# Fitting a minibinder to an arginine-rich helical face

An arginine on one of the target's helices is the most distinctive residue of this site: the starting binder meets it with an aromatic ring, backbone hydrogen bonds and a salt bridge. The target is a CGNR zinc finger domain-containing protein from a Gemmatimonadota bacterium, and the binder is a 63-residue miniprotein. All structures and binding effects here are predicted, and none is an experimental observation.

Target sequence: MPQSQQDIGGVLCVDFANGTDLPEGVDNPAAGRAVARFRVVIHRLLRAEALGEGAADRDLGRLNRILSQGQNHRGVLPAVRGYGWGWIGPAEDLARALWPVAWSAALLLTGPNLARLKCCDGCGRLFVDASRNRSRRWCDMQGCGNRAKVARHRQRVG

Starting binder: PENLEEGYTEEDIKELLKKYKEYKDNPGDYEKFLKIFKEEGFVEDEEEFIRLLKALEEYIKNQ

Computed backbone of the complex, before any changes:
């Protein structure tokens, strides 16, 4: 069994939506398709929240179905220090790769970081704004702050 | 996802269209095709399967 991995504040689902974090166990075409389809759902759901539009019922329903599938497979696993939550169950379940992402999304949606979820003005990537007054408008990617400032300037002049 | 092209690659769409033709040629095999689509990762449940079949039909009409 792998060591537990913890997702403080729902960061895993944001990285997943951005395409920068691949779930473990995606090693066949069927699993890859399931992951790709769920990424569309999670990206759409989180973007709608970041823009103040609210998550669509269909996307929440999809998230809740994956959460329901995984809830019987959540368990306590050893960690570097002590224990943490992890996933227990057959490796060949196509949905297994999605369970950590779904739980991450649930943590984000139900926690205080939802108000900090934003869409980067520079590149459109999703991020959680950890700044003191929640005033950050771009992600940590190189150059995104500059691109966002240039884009806003053009709109104001035009 | 209601949009056929969201989350499916062009190769996925080609395979889906091939499987859709096989399904249309074998309408008595509904449960067999539902199982295949789930096992291949194209759908998660029957509701999504039904929506995908409708989306594929609309995709073909618009080609």
């Amino acid at each position: 069994m792998p060591q537990s991995q913890q997702d403080i504040g729902g960061v895993l689902c944001v990285d997943f939506a951005n395409g920068t974090d691949l779930p473990e166990g995606v090693d066949n075409p069927a699993a890859g398709r399931a992951v790709a389809r769920f990424r569309v759902v999670i990206h759409r759901l989180l973007r709608a929240e970041a823009l103040g539009e609210g998550a669509a019922d269909r996307d929440l329903g999809r998230l809740n179905r994956i959460l329901s599938q995984g809830q019987n497979h959540r368990g306590v696993l050893p960690a570097v220090r002590g224990y943490g939550w992890g996933w227990i169950g057959p490796a060949e379940d196509l949905a297994r790769a999605l369970w950590p992402v779904a739980w991450s999304a649930a943590l984000l949606l139900t926690g205080p970081n939802l108000a900090r979820l934003k869409c980067c003005d520079g590149c459109g990537r999703l991020f959680v704004d950890a700044s003191r007054n929640r005033s950050r408008r771009w992600c940590d990617m190189q150059g995104c702050g500059n691109r966002a400032k240039v884009a806003r300037h053009r709109q104001r002049v035009g | 996802p209601e949009n056929l092209e969201e989350g499916y690659t062009e190769e996925d769409i080609k395979e889906l269209l091939k499987k859709y033709k096989e399904y249309k040629d074998n309408p008595g095999d509904y449960e067999k095709f539902l199982k295949i689509f789930k096992e291949e990762g194209f759908v998660e449940d029957e509701e999504e399967f039904i929506r995908l079949l409708k989306a594929l039909e609309e995709y073909i009409k618009n080609q």

That arginine is target Arg37. The same face carries Arg33, Arg44, Arg58, Arg62 and Arg65, interspersed with nonpolar residues such as Val40 and Ile66. The binder presents mostly acidic side chains to it. Each step makes one replacement in the incumbent, the best design so far, and is judged against it.

## Step 1: p.Asn62Gln

Binder Asn62, in helix 3, has no lasting contact with the target. Lengthening it to glutamine is predicted to be neutral for binding. Gln62 is equally unengaged, which probably explains why the extra methylene matters so little. The starting design remains the incumbent.

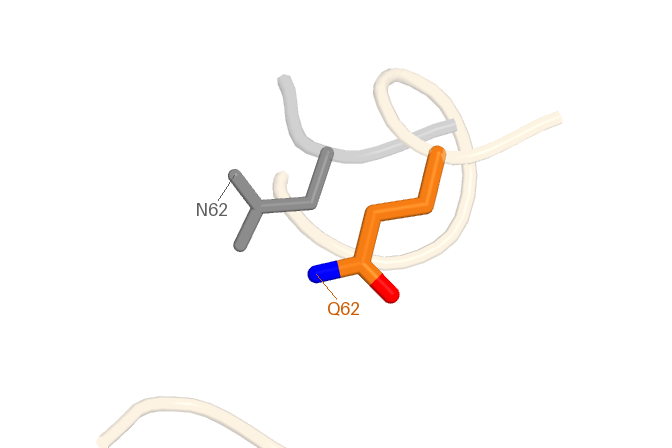
Binder p.Asn62Gln, with the old side chain gray and the new one orange; target residues, blue in close-ups, are too distant to appear here. Here and below, any dashes link polar atoms that lie close in one sampled model; the discussion ignores those that don't recur across predictions.

## Step 2: p.Glu44His

Binder Glu44, in the loop before helix 3, forms a salt bridge with target Arg62. Histidine at this position is expected to lower affinity for the target. The variant has no reliable placement, so its contacts cannot be read. Losing a negative charge may be costly in this particular sequence, and the replacement is dropped.

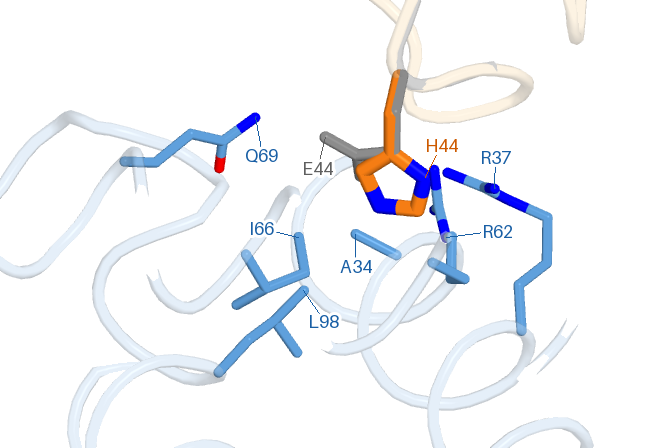
Binder p.Glu44His overlaid on the earlier design's pose, near target Arg37, Arg62 and Ile66.

## Step 3: p.Glu48Ser

From helix 3, binder Glu48 pairs with both Arg37 and Arg62 of the target. Predicted affinity for the serine variant goes down, and no trustworthy bound arrangement emerges. Serine is short and uncharged, so it presumably cannot stand in for a carboxylate that links two arginines. Glu48 stays.

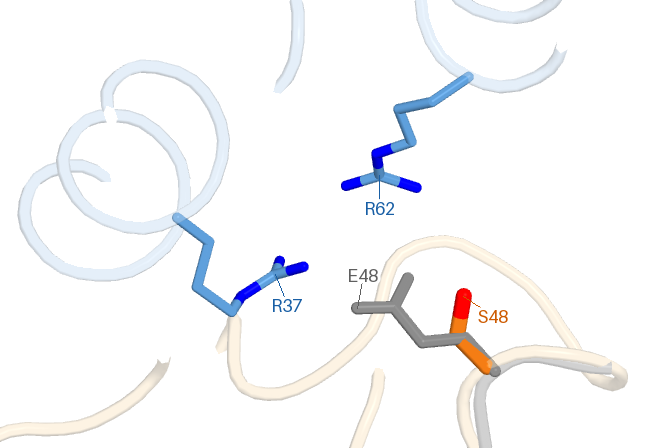
Binder p.Glu48Ser superimposed on the earlier pose, with target Arg37 and Arg62.

## Step 4: p.Glu44Tyr

Binder Glu44, still paired with target Arg62, now becomes tyrosine. The change is computed to be roughly neutral for binding. Tyr44 hydrogen-bonds to the backbone of target Ala34 and Phe38 and rests against Ala34, Arg37, Arg62, Ile66 and Leu98.

Elsewhere, binder Glu47 gains a salt bridge to target Arg65, but binder Arg51 also comes near that positive charge, and binder Glu6 loses its packing with target Val40. Gains and losses plausibly cancel: a richer set of contacts need not make a better design. The incumbent is unchanged.

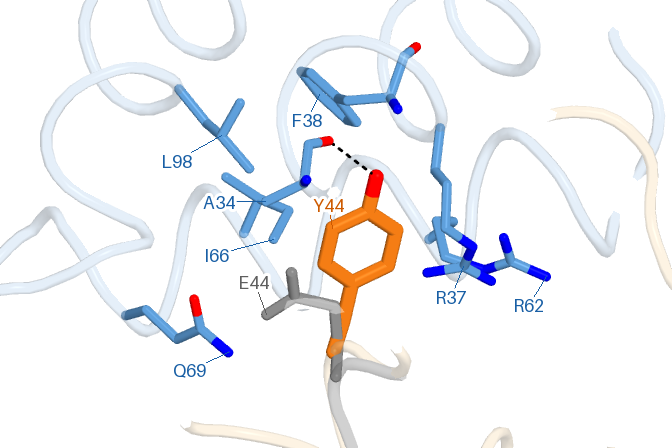
Binder p.Glu44Tyr among target Ala34, Arg37, Phe38, Arg62, Ile66 and Leu98.

## Step 5: p.Glu39Gln

Binder Glu39, in helix 2, only grazes target Ala30 and Leu94. Replacing it with glutamine has no appreciable effect on predicted binding. Gln39 makes the same faint contacts, suggesting that a charge without a salt-bridge partner is dispensable here. The replacement is not kept.

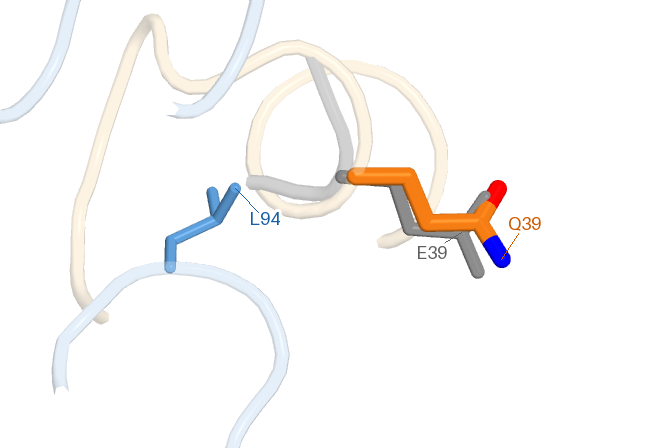
Binder p.Glu39Gln beside target Leu94.

## Step 6: p.Gly7Met

Gly7, in the binder's opening loop, makes only glancing contact with target Ala36, Arg37 and Val40. Methionine here is favorable for modelled binding. Met7 lies against target Arg37 and Val40, and binder Glu2 gains a salt bridge to target Arg62. The flexible, nonpolar side chain likely fills space that glycine leaves empty, covering the valine and the hydrocarbon stem of the arginine. This variant becomes the incumbent.

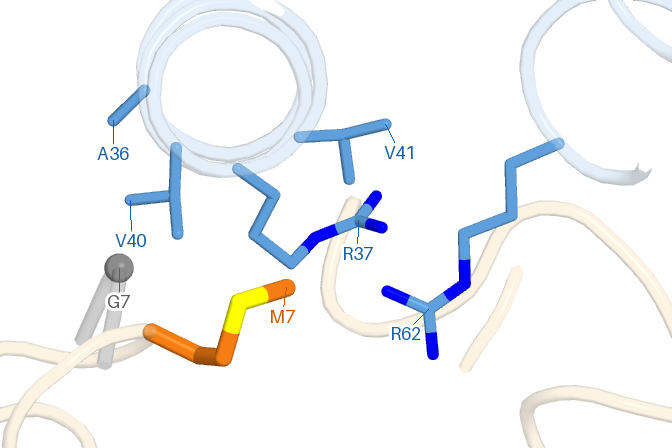
Binder p.Gly7Met with target Ala36, Arg37, Val40, Val41 and Arg62.

## Step 7: p.Glu44Gln

In the new incumbent, binder Glu44 forms a salt bridge with target Arg37 and leans on target Ile66. Glutamine in its place is expected to lower affinity sharply. The variant cannot be placed on the target with confidence. Because glutamine nearly preserves the shape, the lost charge is a suspect, but uncharged tyrosine is tolerated in step 4, so charge cannot be the whole explanation. The incumbent stands.

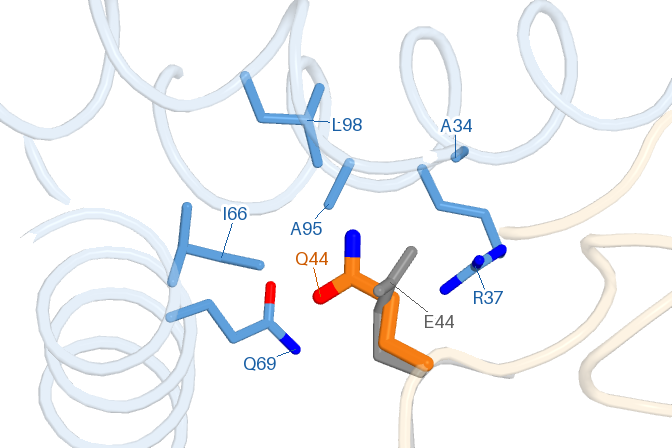
Binder p.Glu44Gln laid over the earlier pose, with target Ala34, Arg37, Ile66 and Gln69.

## Step 8: p.Arg51Glu

Binder Arg51, in helix 3, touches target Arg58 and holds its positive charge close to both that residue and target Arg62. Predicted affinity for the glutamate variant goes up. Glu51 forms a salt bridge with target Arg62, while binder Glu48 gives up its own bridge to that arginine and binder Asp45 loses its packing against target Arg65. Turning repulsion into attraction apparently outweighs those losses. Glu51 is carried forward with Met7.

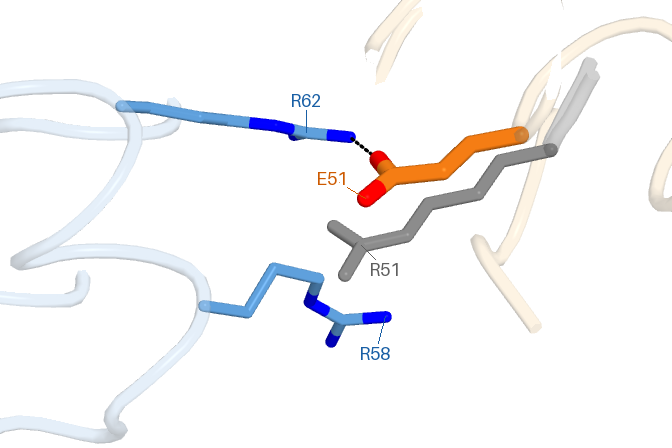
Binder p.Arg51Glu facing target Arg58 and Arg62.

## Step 9: p.Val43Ala

Binder Val43, a loop residue, just brushes target Arg37. The change to alanine is neutral for computed binding. Ala43 keeps that marginal contact, so valine's two additional carbons seem to contribute little to the interface. The incumbent retains Val43.

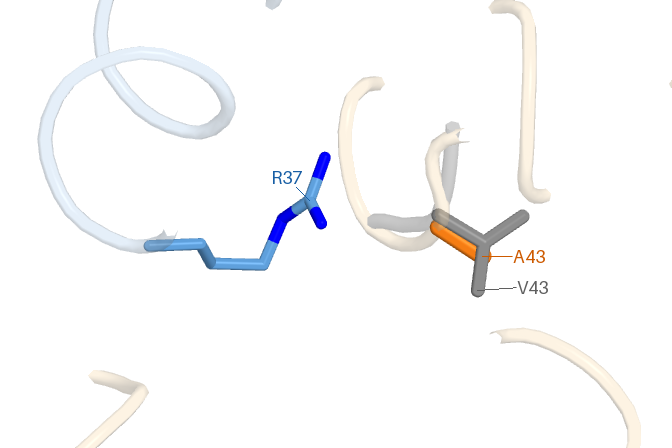
Binder p.Val43Ala next to target Arg37.

## Step 10: p.Glu51Trp

Binder Glu51, the salt-bridge partner of target Arg62, is replaced by tryptophan. This weakens predicted binding. Trp51 scarcely reaches the arginine, which pairs again with binder Glu48. An indole ring can stack against arginine, but here it appears to offer too little contact to repay the lost charge pair. Glu51 stays.

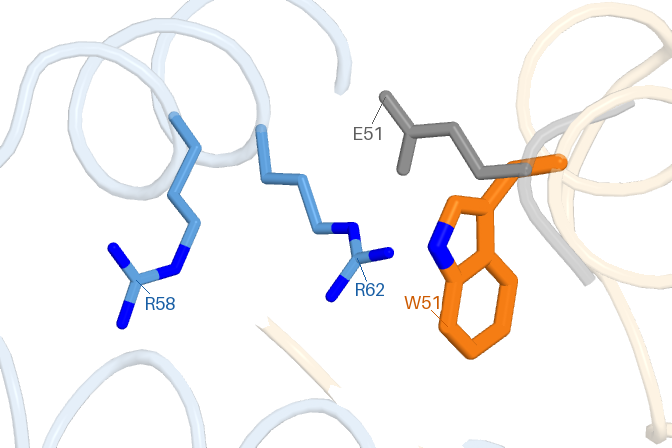
Binder p.Glu51Trp with target Arg58 and Arg62.

## Step 11: p.Asn62Gln

Binder Asn62 still lacks a steady target partner when glutamine is tried again, now alongside Met7 and Glu51. The replacement is predicted to be neutral for binding. Gln62 finds no partner either, consistent with a position outside the interface, and it is not adopted.

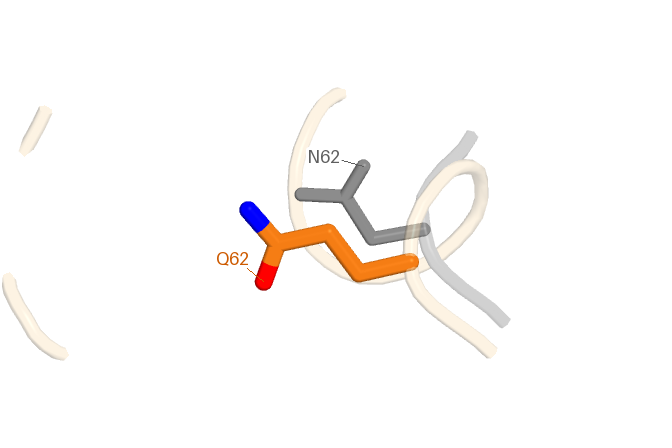
Binder p.Asn62Gln, with no target residue near enough to show.

## Step 12: p.Glu44His

Binder Glu44 pairs with target Arg37 and touches target Ile66, and histidine is now tried in the background containing Met7 and Glu51. The replacement is expected to raise affinity for the target. His44 keeps the Ile66 contact without the salt bridge, and binder Asp45 regains its packing against target Arg65. This variant becomes the incumbent.

The same replacement is unfavorable in step 2, so its effect depends on the surrounding sequence. Perhaps the negative charge added at binder position 51 makes the one at 44 expendable. However, the two backgrounds also differ at position 7, and neither difference can be credited alone.

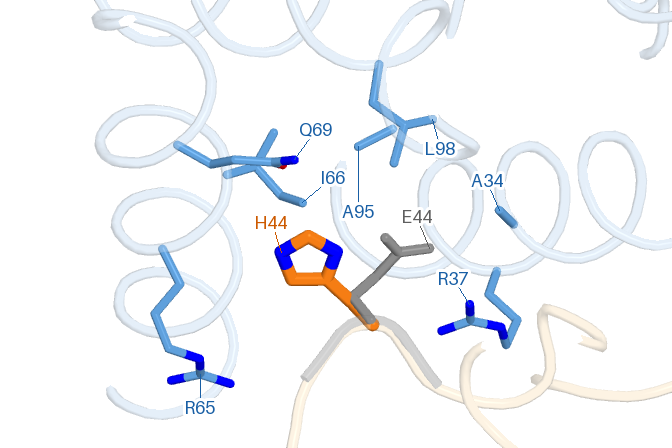
Binder p.Glu44His among target Ala34, Arg37, Arg65, Ile66 and Leu98.

## Step 13: p.Glu48Gln

Binder Glu48 now has target Arg37 as its salt-bridge partner. Predicted affinity for the glutamine variant goes down steeply, and its position on the target is uncertain. Glutamine keeps the length that serine lacks, yet both are unfavorable, which points to the negative charge as the important feature. Glu48 is retained.

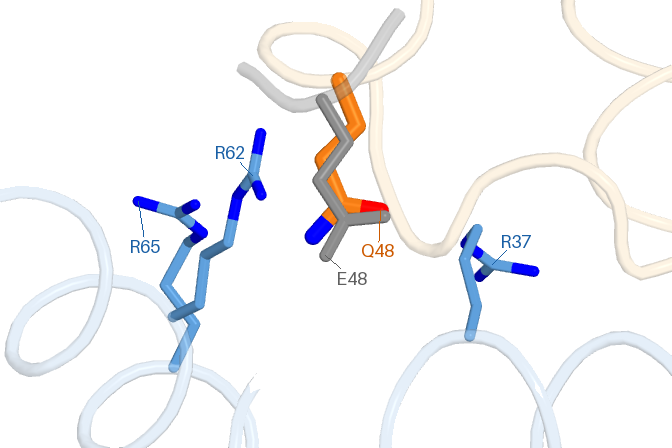
Binder p.Glu48Gln with target Arg37, Arg62 and Arg65.

## Step 14: p.Glu40Trp

Binder Glu40, in helix 2, holds target Arg33 through a salt bridge and a backbone hydrogen bond. The change to tryptophan is about neutral for modelled binding. Trp40 loses the bridge but preserves the hydrogen bond, so backbone placement may matter more here than side-chain identity. The incumbent keeps Glu40.

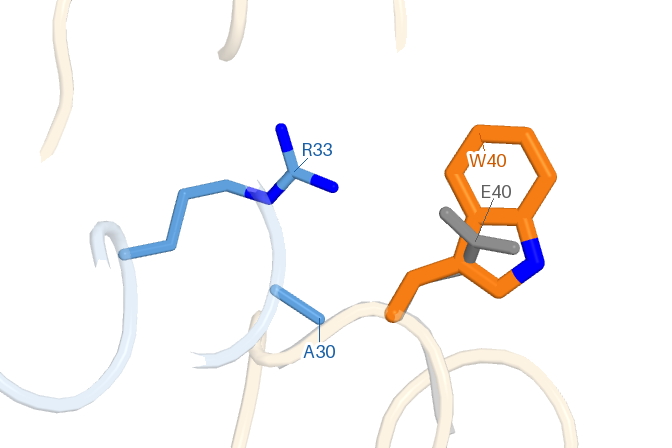
Binder p.Glu40Trp near target Ala30 and Arg33.

## Step 15: p.Glu2Met

Glu2, in the binder's opening loop, forms salt bridges with target Arg44, Arg58 and Arg62. Replacing it with methionine greatly weakens predicted binding and leaves no dependable model of the complex. A neutral side chain cannot balance that cluster of positive charges, so the loop probably loses an anchor. Glu2 stays.

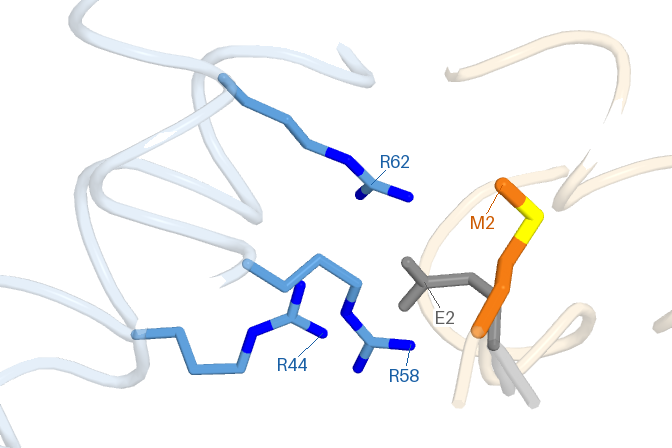
Binder p.Glu2Met overlaid on the earlier pose, with target Arg44, Arg58 and Arg62.

## Step 16: p.Pro1Asp

Pro1, at the binder's amino terminus, lightly touches target Arg58. Aspartate here is computed to be neutral for binding. Asp1 makes the same slight contact and forms no salt bridge, suggesting that an acid gains little merely by being near an arginine. The replacement is not carried forward.

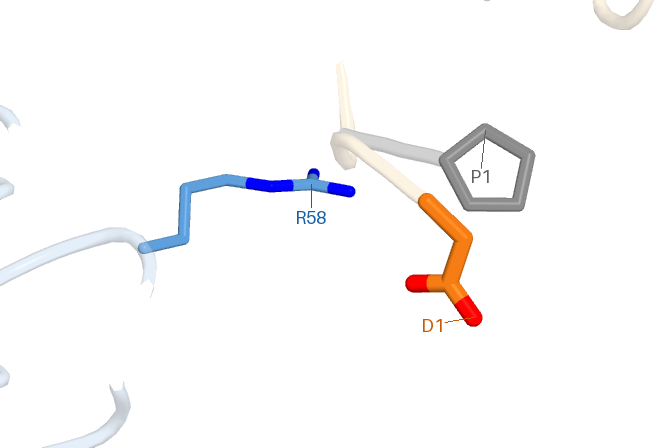
Binder p.Pro1Asp beside target Arg58.

## Step 17: p.Asp45Glu

Binder Asp45, in the loop before helix 3, sits against target Arg65 and forms a salt bridge with it. Glutamate at this position is expected to lower affinity substantially. No convincing bound arrangement is found, so contacts cannot show why. With charge conserved, the likely cause is the extra reach or a changed loop conformation. Asp45 remains.

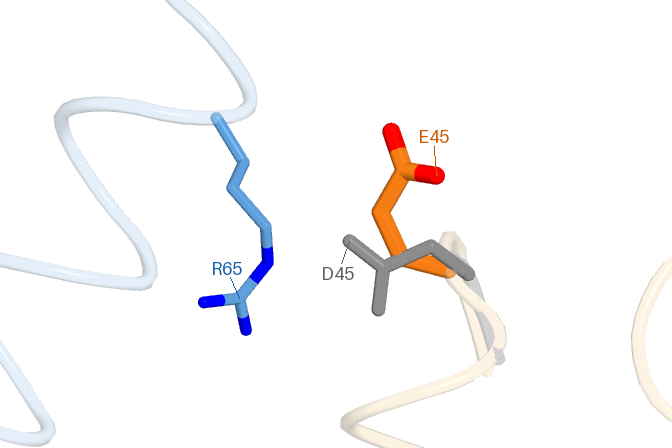
Binder p.Asp45Glu superimposed on the earlier pose, with target Arg65.

## The design with p.Gly7Met, p.Glu44His and p.Arg51Glu

The best design overall is the incumbent from step 12, which is predicted to bind far better than the start and has a confidently modelled interface.

Final binder: PENLEEMYTEEDIKELLKKYKEYKDNPGDYEKFLKIFKEEGFVHDEEEFIELLKALEEYIKNQ

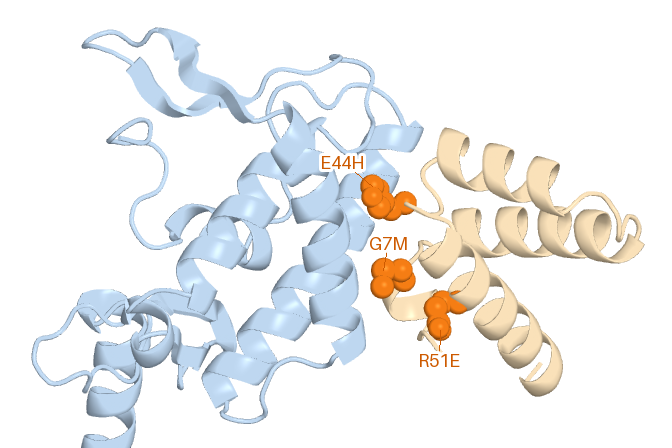
The whole final complex, with the target pale blue, the binder pale orange and the side chains of binder Met7, His44 and Glu51 as orange spheres.

## What this target wants from a binder

The predictions favor precisely placed acids: binder Glu2 among target Arg44, Arg58 and Arg62, binder Glu48 at target Arg37, and the shorter binder Asp45 at target Arg65. At binder position 51 they prefer glutamate to arginine or tryptophan. Its bridge to target Arg62 is not among the final model's main contacts, so overall charge balance may be part of the benefit.

They also favor packing between the charges, with binder Met7 against target Arg37 and Val40 and, once Met7 and Glu51 are present, binder His44 against target Ile66. Binder Glu6, Tyr8, Asp12, Gly41, Phe42 and Glu47 contribute further modelled contacts, although their preferences are untested. Binder positions 1, 39, 40, 43 and 62 tolerate the replacements tried without gaining from them.

The predictions argue against neutralizing binder positions 2 or 48, lengthening Asp45, placing glutamine at 44, or pointing a positive charge toward target Arg58 and Arg62. They also favor rechecking binder position 44 whenever the rest of the interface changes.